Design review of a minibinder against a Eubacteriales anti-sigma regulatory factor

This site on an anti-sigma regulatory factor from Eubacteriales poses a problem of mixed chemistry. Its helices present leucines, isoleucines and a tyrosine among several glutamates and an arginine, so a binder has to cover greasy surface while leaving the neighboring charges paired or in water.

Target sequence: MNEDRVSLKVPAKPEYILVIRLTTSAVASRAGFGVDEIEDIKVAVAEAGIVIMNQQNGTGAIELDYEVDGEKGIWISICPSEERETDQSYTENEQAELSFYIMESLMDGIEKKEEDGTIRKLKMHKKFGG

Starting minibinder, 69 residues: MTRKEKLEKFLKELQKKFKEFLKNNYPDFIYYLKDGDPESRPKLFEIISTIVQFESRIKAAEKLLEEYQ

Predicted complex (target, then binder):
């Protein structure tokens, strides 16, 4: 059982999606995922990052946690870094819907925790399969 | 609109926005690459990150559309 856990905190600015992608690639590669699976994971995590960054209107920070289970795959959580009031005028739109469609198509499980219309945490799971 | 039609529209909009982004930012991108000035790095990083994200989203949309064939 691998007990390693990686945490990443970045500004909620779109340019930091590259840092998220690189970290995700490194963690998934070390966990033993194949190239195609790593690409799927990277794309899905980037889409999740976009959703949360847009919800925060590009302000503050976001926090990711990576957990690898040697038999079950990888669990990736993403959430706003601090508990503060967010702009409640954010409205899910066609682009947010497509981001979730992409995430759901590429990952084996997506869990969304919402409070008062605000996403507090997105958790994604990719199984070992290839 | 169907899911496929929404995805086709999304892809078209991404391609259009990417083309416009490149047109507007390519001279600066080339300048920052050549300049090598450390003060240019945040701007260069921002441009690279944007390019990577556009390409990633376009590839994902194209891959998903192939599944409707």
């Amino acid at each position: 059982m691998n007990e390693d856990r990686v945490s990443l905190k970045v500004p909620a600015k779109p340019e930091y999606i590259l840092v998220i992608r690189l970290t995700t690639s490194a963690v998934a590669s070390r966990a033993g995922f194949g190239v195609d699976e790593i690409e799927d994971i990277k794309v899905a995590v980037a889409e999740a990052g976009i959703v949360i960054m847009n919800q925060q209107n590009g302000t503050g920070a976001i926090e990711l946690d990576y957990e690898v289970d040697g038999e079950k795959g990888i669990w990736i959580s993403i959430c706003p870094s601090e508990e503060r009031e967010t702009d409640q005028s954010y409205t899910e739109n066609e682009q947010a819907e497509l981001s979730f469609y992409i995430m759901e198509s590429l990952m084996d499980g997506i869990e969304k925790k919402e409070e008062d219309g605000t996403i507090r945490k997105l958790k994604m799971h990719k199984k070992f399969g290839g | 609109m169907t899911r496929k039609e929404k995805l086709e529209k999304f892809l078209k909009e991404l391609q259009k926005k990417f083309k416009e982004f490149l047109k507007n930012n390519y001279p600066d991108f080339i300048y920052y690459l050549k300049d090598g000035d450390p003060e240019s790095r945040p701007k260069l990083f921002e441009i690279i990150s944007t390019i990577v994200q556009f390409e990633s989203r376009i590839k994902a949309a194209e891959k998903l559309l192939e599944e409707y064939q």

The binder's first helix lies along target E94, E97, L98 and Y101. Its second runs from target E15 and L18, past R21 and E47, to I102 and S105. All structures and binding effects described here are computed, not measured. Each round tests one swap in the binder against the baseline, the best design so far.

Round 1. K63R replaces a second-helix lysine that forms a salt bridge with target D40. What it produces is essentially unaltered predicted binding, and the baseline stands. Arginine makes the same bridge, which suggests that either positive side chain serves.

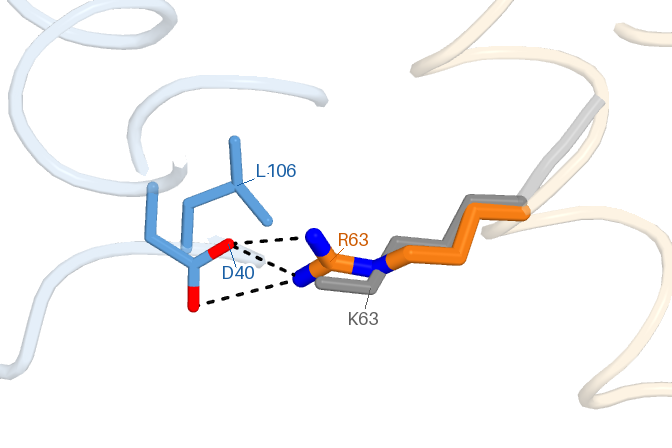
K63R beside target D40 and L106, with the old side chain gray, the new one orange and target residues blue. In every panel, a dashed line is a polar contact in that particular model; some don't hold up in repeat predictions, and the text doesn't count them.

Round 2. E46N changes a second-helix glutamate that rests against target E15, close to its like charge. The swap leaves the design an equally good binder in the prediction and is not kept. Asparagine still lies against E15, so removing the apparent repulsion seems to bring no net benefit.

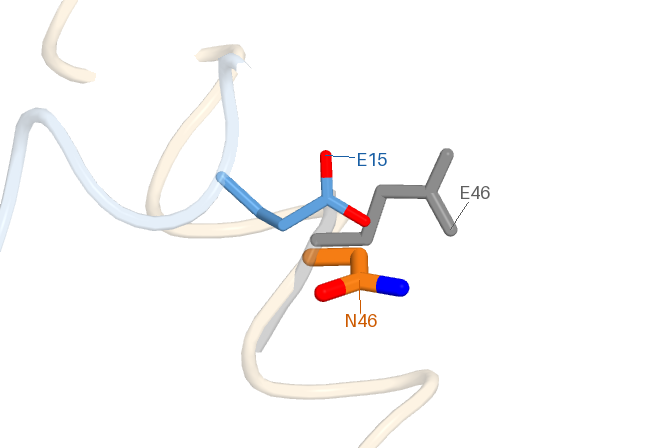
E46N beside target E15.

Round 3. K9F puts an aromatic ring in place of a first-helix lysine that pairs with target E94. The effect on modelled binding is neutral, and lysine stays. Phenylalanine only grazes E94, while binder F10, L14 and A60 gain contacts with target E97, L98 and I102, respectively. Either the salt bridge is worth little or the added packing offsets its loss.

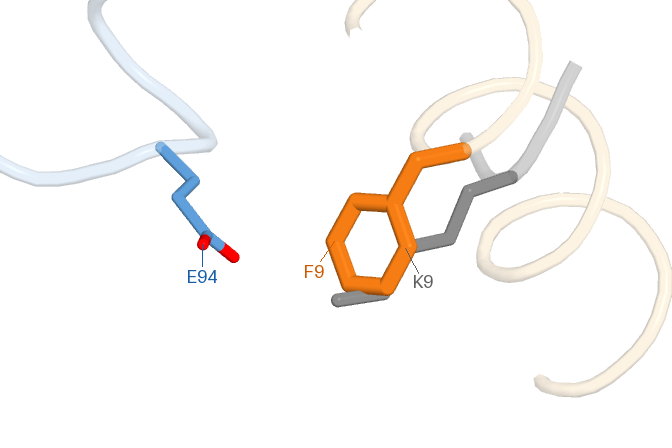
K9F beside target E94.

Round 4. S49A removes the hydroxyl from a second-helix serine that touches target E15 and hydrogen-bonds to its backbone. Against the target, this variant is predicted to perform better than the baseline, and it takes over that role. Alanine settles against target L18, as does binder I48, and binder R57 reaches target L98. A small nonpolar group probably suits the leucine surface better than a hydroxyl, whose hydrogen bond may not repay the cost of leaving water.

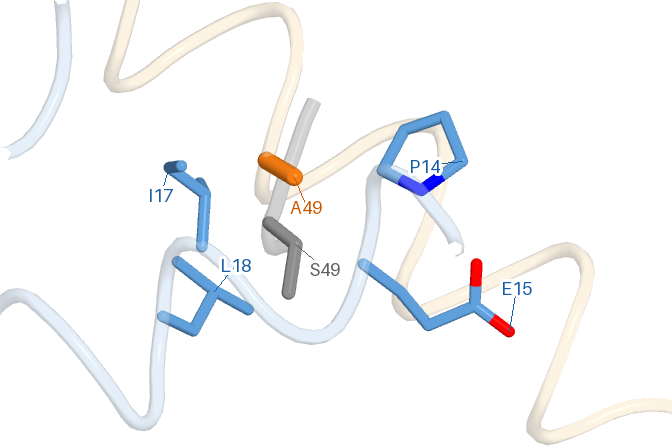
S49A among target P14, E15, I17 and L18.

Round 5. F45R exchanges a second-helix phenylalanine lying across target E15 and L18 for arginine. As a variant of the baseline, it is expected to be a far weaker binder and is dropped. The complex cannot be modelled with confidence, so there are no new contacts to interpret. Losing the ring's cover over L18 is a plausible cause, however attractive a positive charge near E15 may look.

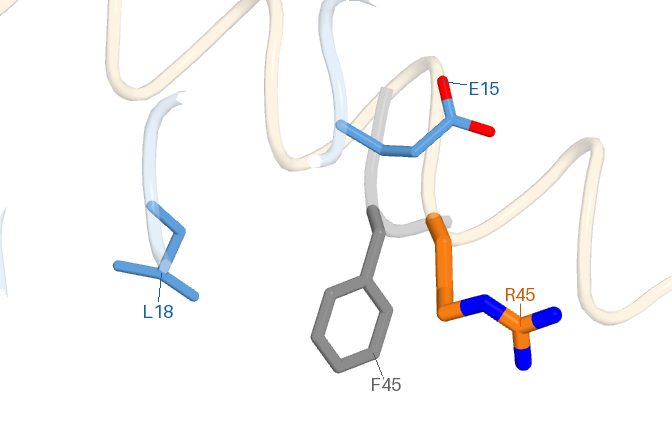
F45R with target E15 and L18.

Round 6. A61T enlarges a second-helix alanine that has no consistent contact with the target. What this produces is tighter predicted binding, and the swap joins S49A in the baseline. Threonine only brushes target L98 and I102. Elsewhere, binder F10 meets target Y101 and binder Q53 hydrogen-bonds to target R21, while binder L7 and I48 lose contact with target Y101 and L18, respectively. The benefit may come indirectly, from a small resettling of the helices.

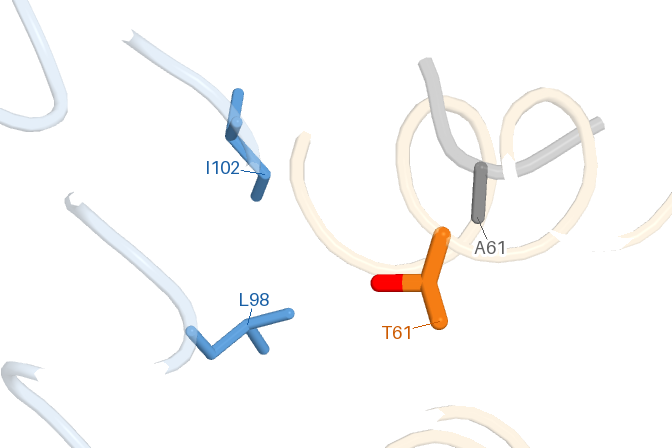
A61T with target L98 and I102.

Round 7. R3K alters a first-helix arginine that leans on target Y101. It leaves the design about as good a binder by computation, so the baseline is unchanged. Lysine leans on the same ring, and binder I48 regains target L18. Either long side chain appears able to supply the tyrosine contact.

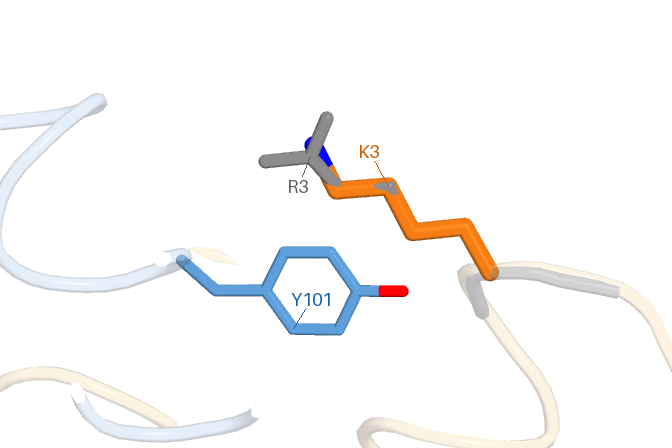
R3K beside target Y101.

Round 8. L14V shortens a first-helix leucine that sits against target L98. The predicted effect on binding is detrimental, and leucine is retained. Valine scarcely reaches L98, although binder K6 picks up a contact with target Y101. The extra length of leucine is probably needed to close this hydrophobic contact.

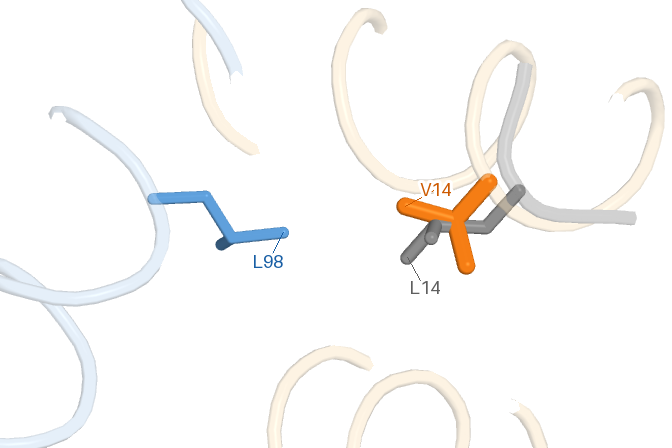
L14V beside target L98.

Round 9. A49W installs tryptophan where the second-helix alanine nestles against target E15 and L18. Against the target, the variant is computed to perform far worse than the baseline and is discarded. Tryptophan contacts target L18 and R21, while binder V52 loses both. Binder K9 also loses its bridge to target E94, though binder L7 regains target Y101. The bulky ring seems to displace its neighbor and shift the wider interface.

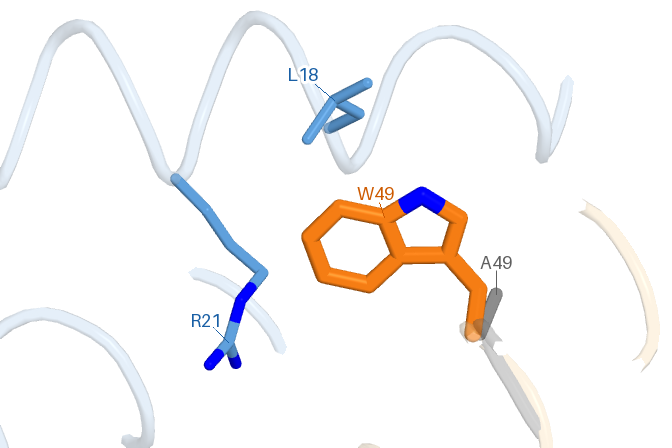
A49W with target L18 and R21, the old binder laid onto the new pose.

Round 10. E46N returns, now alongside S49A and A61T, with the binder's glutamate still near the like charge of target E15. As a variant of this baseline, it is predicted to bind far more weakly and is rejected. Asparagine rests on E15, and binder Q53 and S56 gain hydrogen bonds to target E47 and R21, respectively. However, binder A49 leaves target E15 and Q53 leaves target I17. These changes do not clearly explain so large a loss, but the contrast with round 2 suggests that the swap's effect depends on the surrounding sequence.

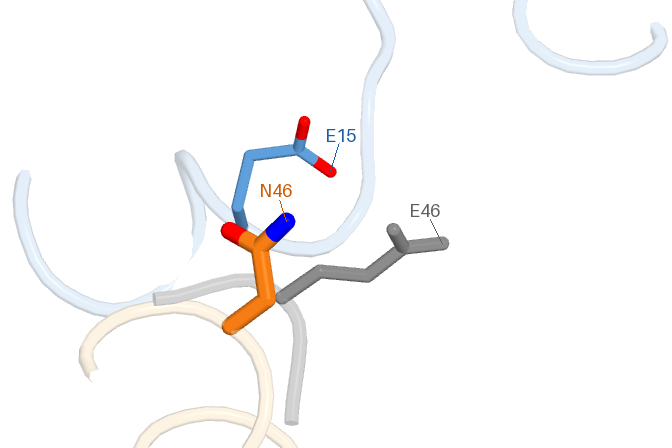
E46N with target E15.

Round 11. V52G strips the side chain from a second-helix valine in contact with target L18 and R21. What it produces is much weaker modelled binding, so valine stays. Glycine keeps only a faint contact with R21, and binder Q53 parts from target I17. Lost packing is the likely cost, perhaps compounded by glycine's tendency to destabilize helices.

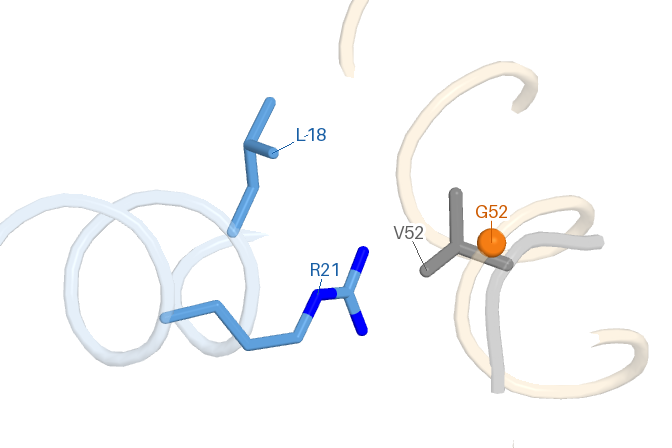
V52G with target L18 and R21.

Round 12. A60G removes a second-helix methyl group that presses on target I102. This leaves the design a far weaker binder in the prediction, and the baseline holds. Glycine makes no lasting target contact, and a renewed contact between binder I48 and target L18 does not compensate. Even this small side chain probably matters, both to fill space and to steady the helix.

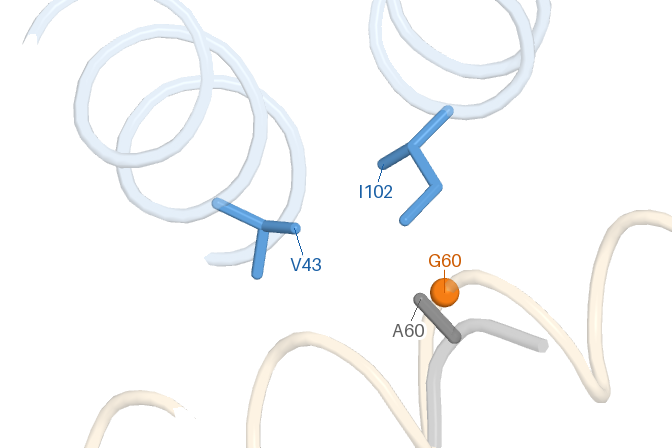
A60G with target V43 and I102.

Round 13. Q53E places a negative charge on the second helix, where glutamine touches target I17 and hydrogen-bonds to target R21. The computed effect on binding is strongly detrimental, and glutamine is kept. Glutamate lies against target I50 instead of pairing with R21. Despite some new contacts, including a hydrogen bond from binder S56 to R21, binder F10 loses target E94, E97 and Y101. Repulsion from nearby target E47, or the cost of burying a charge, may unsettle the fit of both helices.

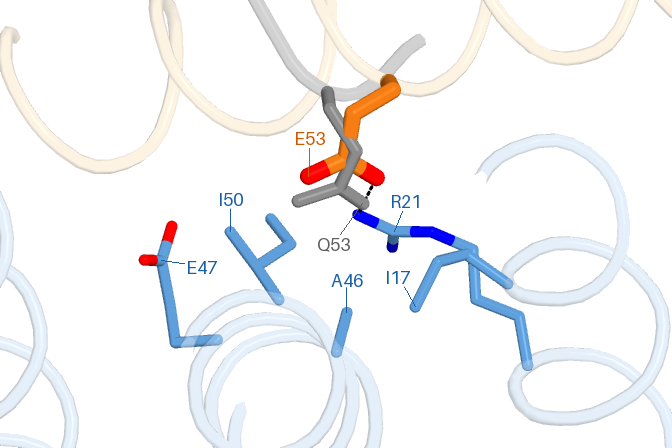
Q53E among target I17, R21, A46, E47 and I50.

Round 14. L64M substitutes methionine for a second-helix leucine set against target Y101, I102 and S105. The variant is predicted to outperform the baseline against the target and is carried forward. Methionine keeps the same partners, while binder I48 gains target L18, binder V52 loses it, and binder R57 gains target I102. The flexible, unbranched chain may fit this patch more comfortably.

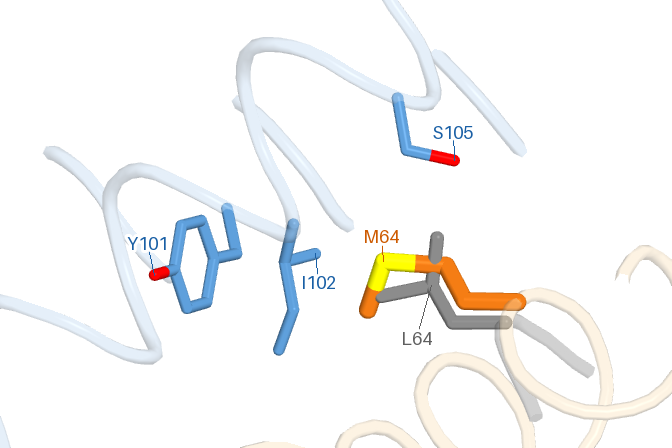
L64M with target Y101, I102 and S105.

Round 15. A49S restores the original serine where alanine contacts target E15 and L18. As a variant of the baseline, it is a weaker predicted binder, so alanine remains. Serine keeps both contacts and hydrogen-bonds to the backbone of target P14, while binder Q53 trades target I17 and R21 for a hydrogen bond to target E47. As in round 4, a hydroxyl here seems to cost more than its hydrogen bond returns.

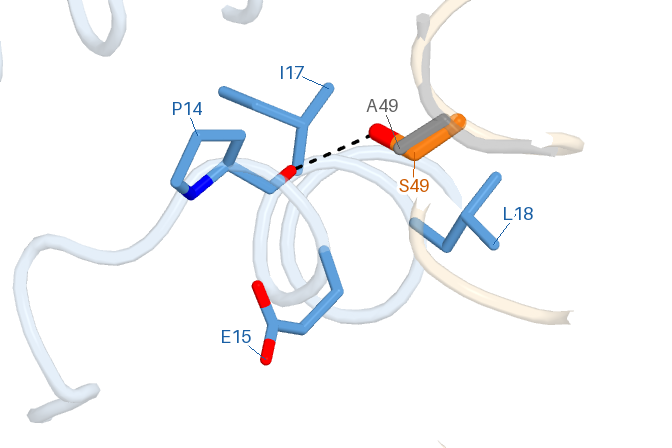
A49S among target P14, E15, I17 and L18.

Round 16. E46K reverses the charge of the second-helix glutamate, which now only skims target P14 and E15. What it produces is about the same computed binding, and it is not adopted. Lysine hardly meets E15 and forms no salt bridge, while binder V52 recovers target L18. The charges may be too exposed to water for their attraction to count.

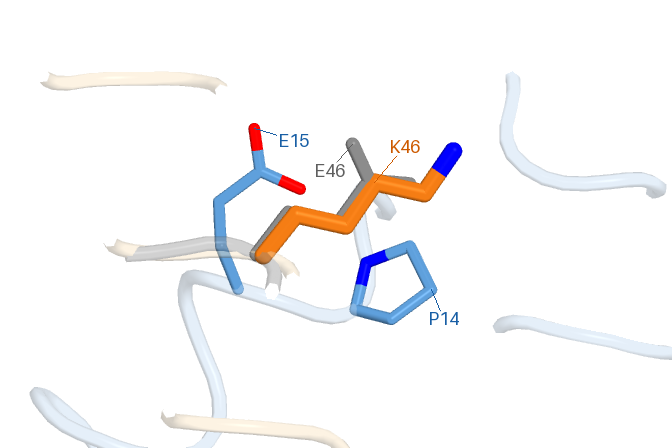
E46K with target P14 and E15.

Round 17. E13Q neutralizes a first-helix glutamate close to the like charge of target E94. It leaves the design an equally good binder as modelled, and the baseline stands. Glutamine makes only glancing contact with E94, and binder V52 again reaches target L18. Any repulsion between the glutamates is probably mild.

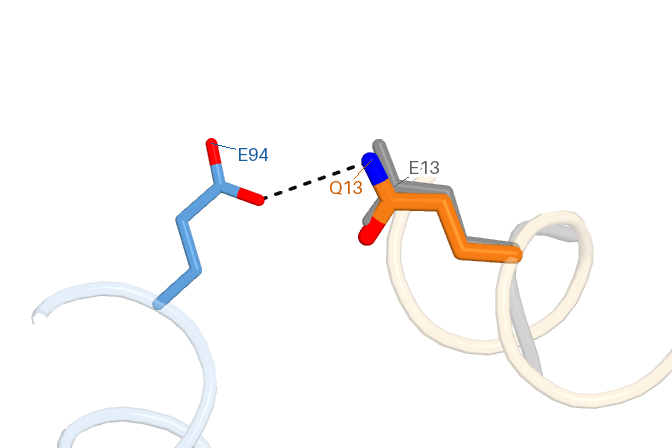
E13Q beside target E94.

The best design overall is the one from round 14, carrying S49A, A61T and L64M. It is predicted to bind far better than the starting design, and its interface is modelled with confidence.

Final sequence: MTRKEKLEKFLKELQKKFKEFLKNNYPDFIYYLKDGDPESRPKLFEIIATIVQFESRIKATEKMLEEYQ

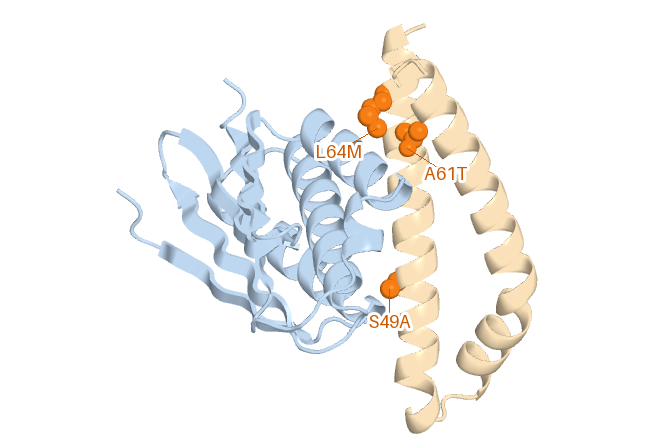
The whole final complex, with the target pale blue, the binder pale orange and the side chains that differ from the start as orange spheres.

The predictions favor close nonpolar packing on two patches of this target. Around target L18 and R21, they favor an aromatic ring at binder position 45, alanine at 49 and valine at 52, with binder I48 alongside. Around target L98, Y101 and I102, they favor leucine's reach at binder position 14, alanine at 60, threonine at 61 and flexible methionine at 64. Between the patches, neutral glutamine is preferred to glutamate at binder position 53. Binder F10 spreads across the second patch, binder S56 hydrogen-bonds to target R21, and binder R57 bridges to target E47 while hydrogen-bonding to target Q95 and S99. None of these three is swapped, so their importance is inferred from contacts alone.

The predictions disfavor glycine at binder positions 52 and 60, a hydroxyl or a bulky ring at 49, arginine at 45, a shorter chain at 14 and a negative charge at 53. The swaps tried at binder positions 3, 9, 13 and 63 make little difference. Relieving like-charge pairs brings no predicted gain, and asparagine at binder position 46 is harmless in one baseline but very costly in another, so a tolerated swap needs checking again whenever the baseline changes.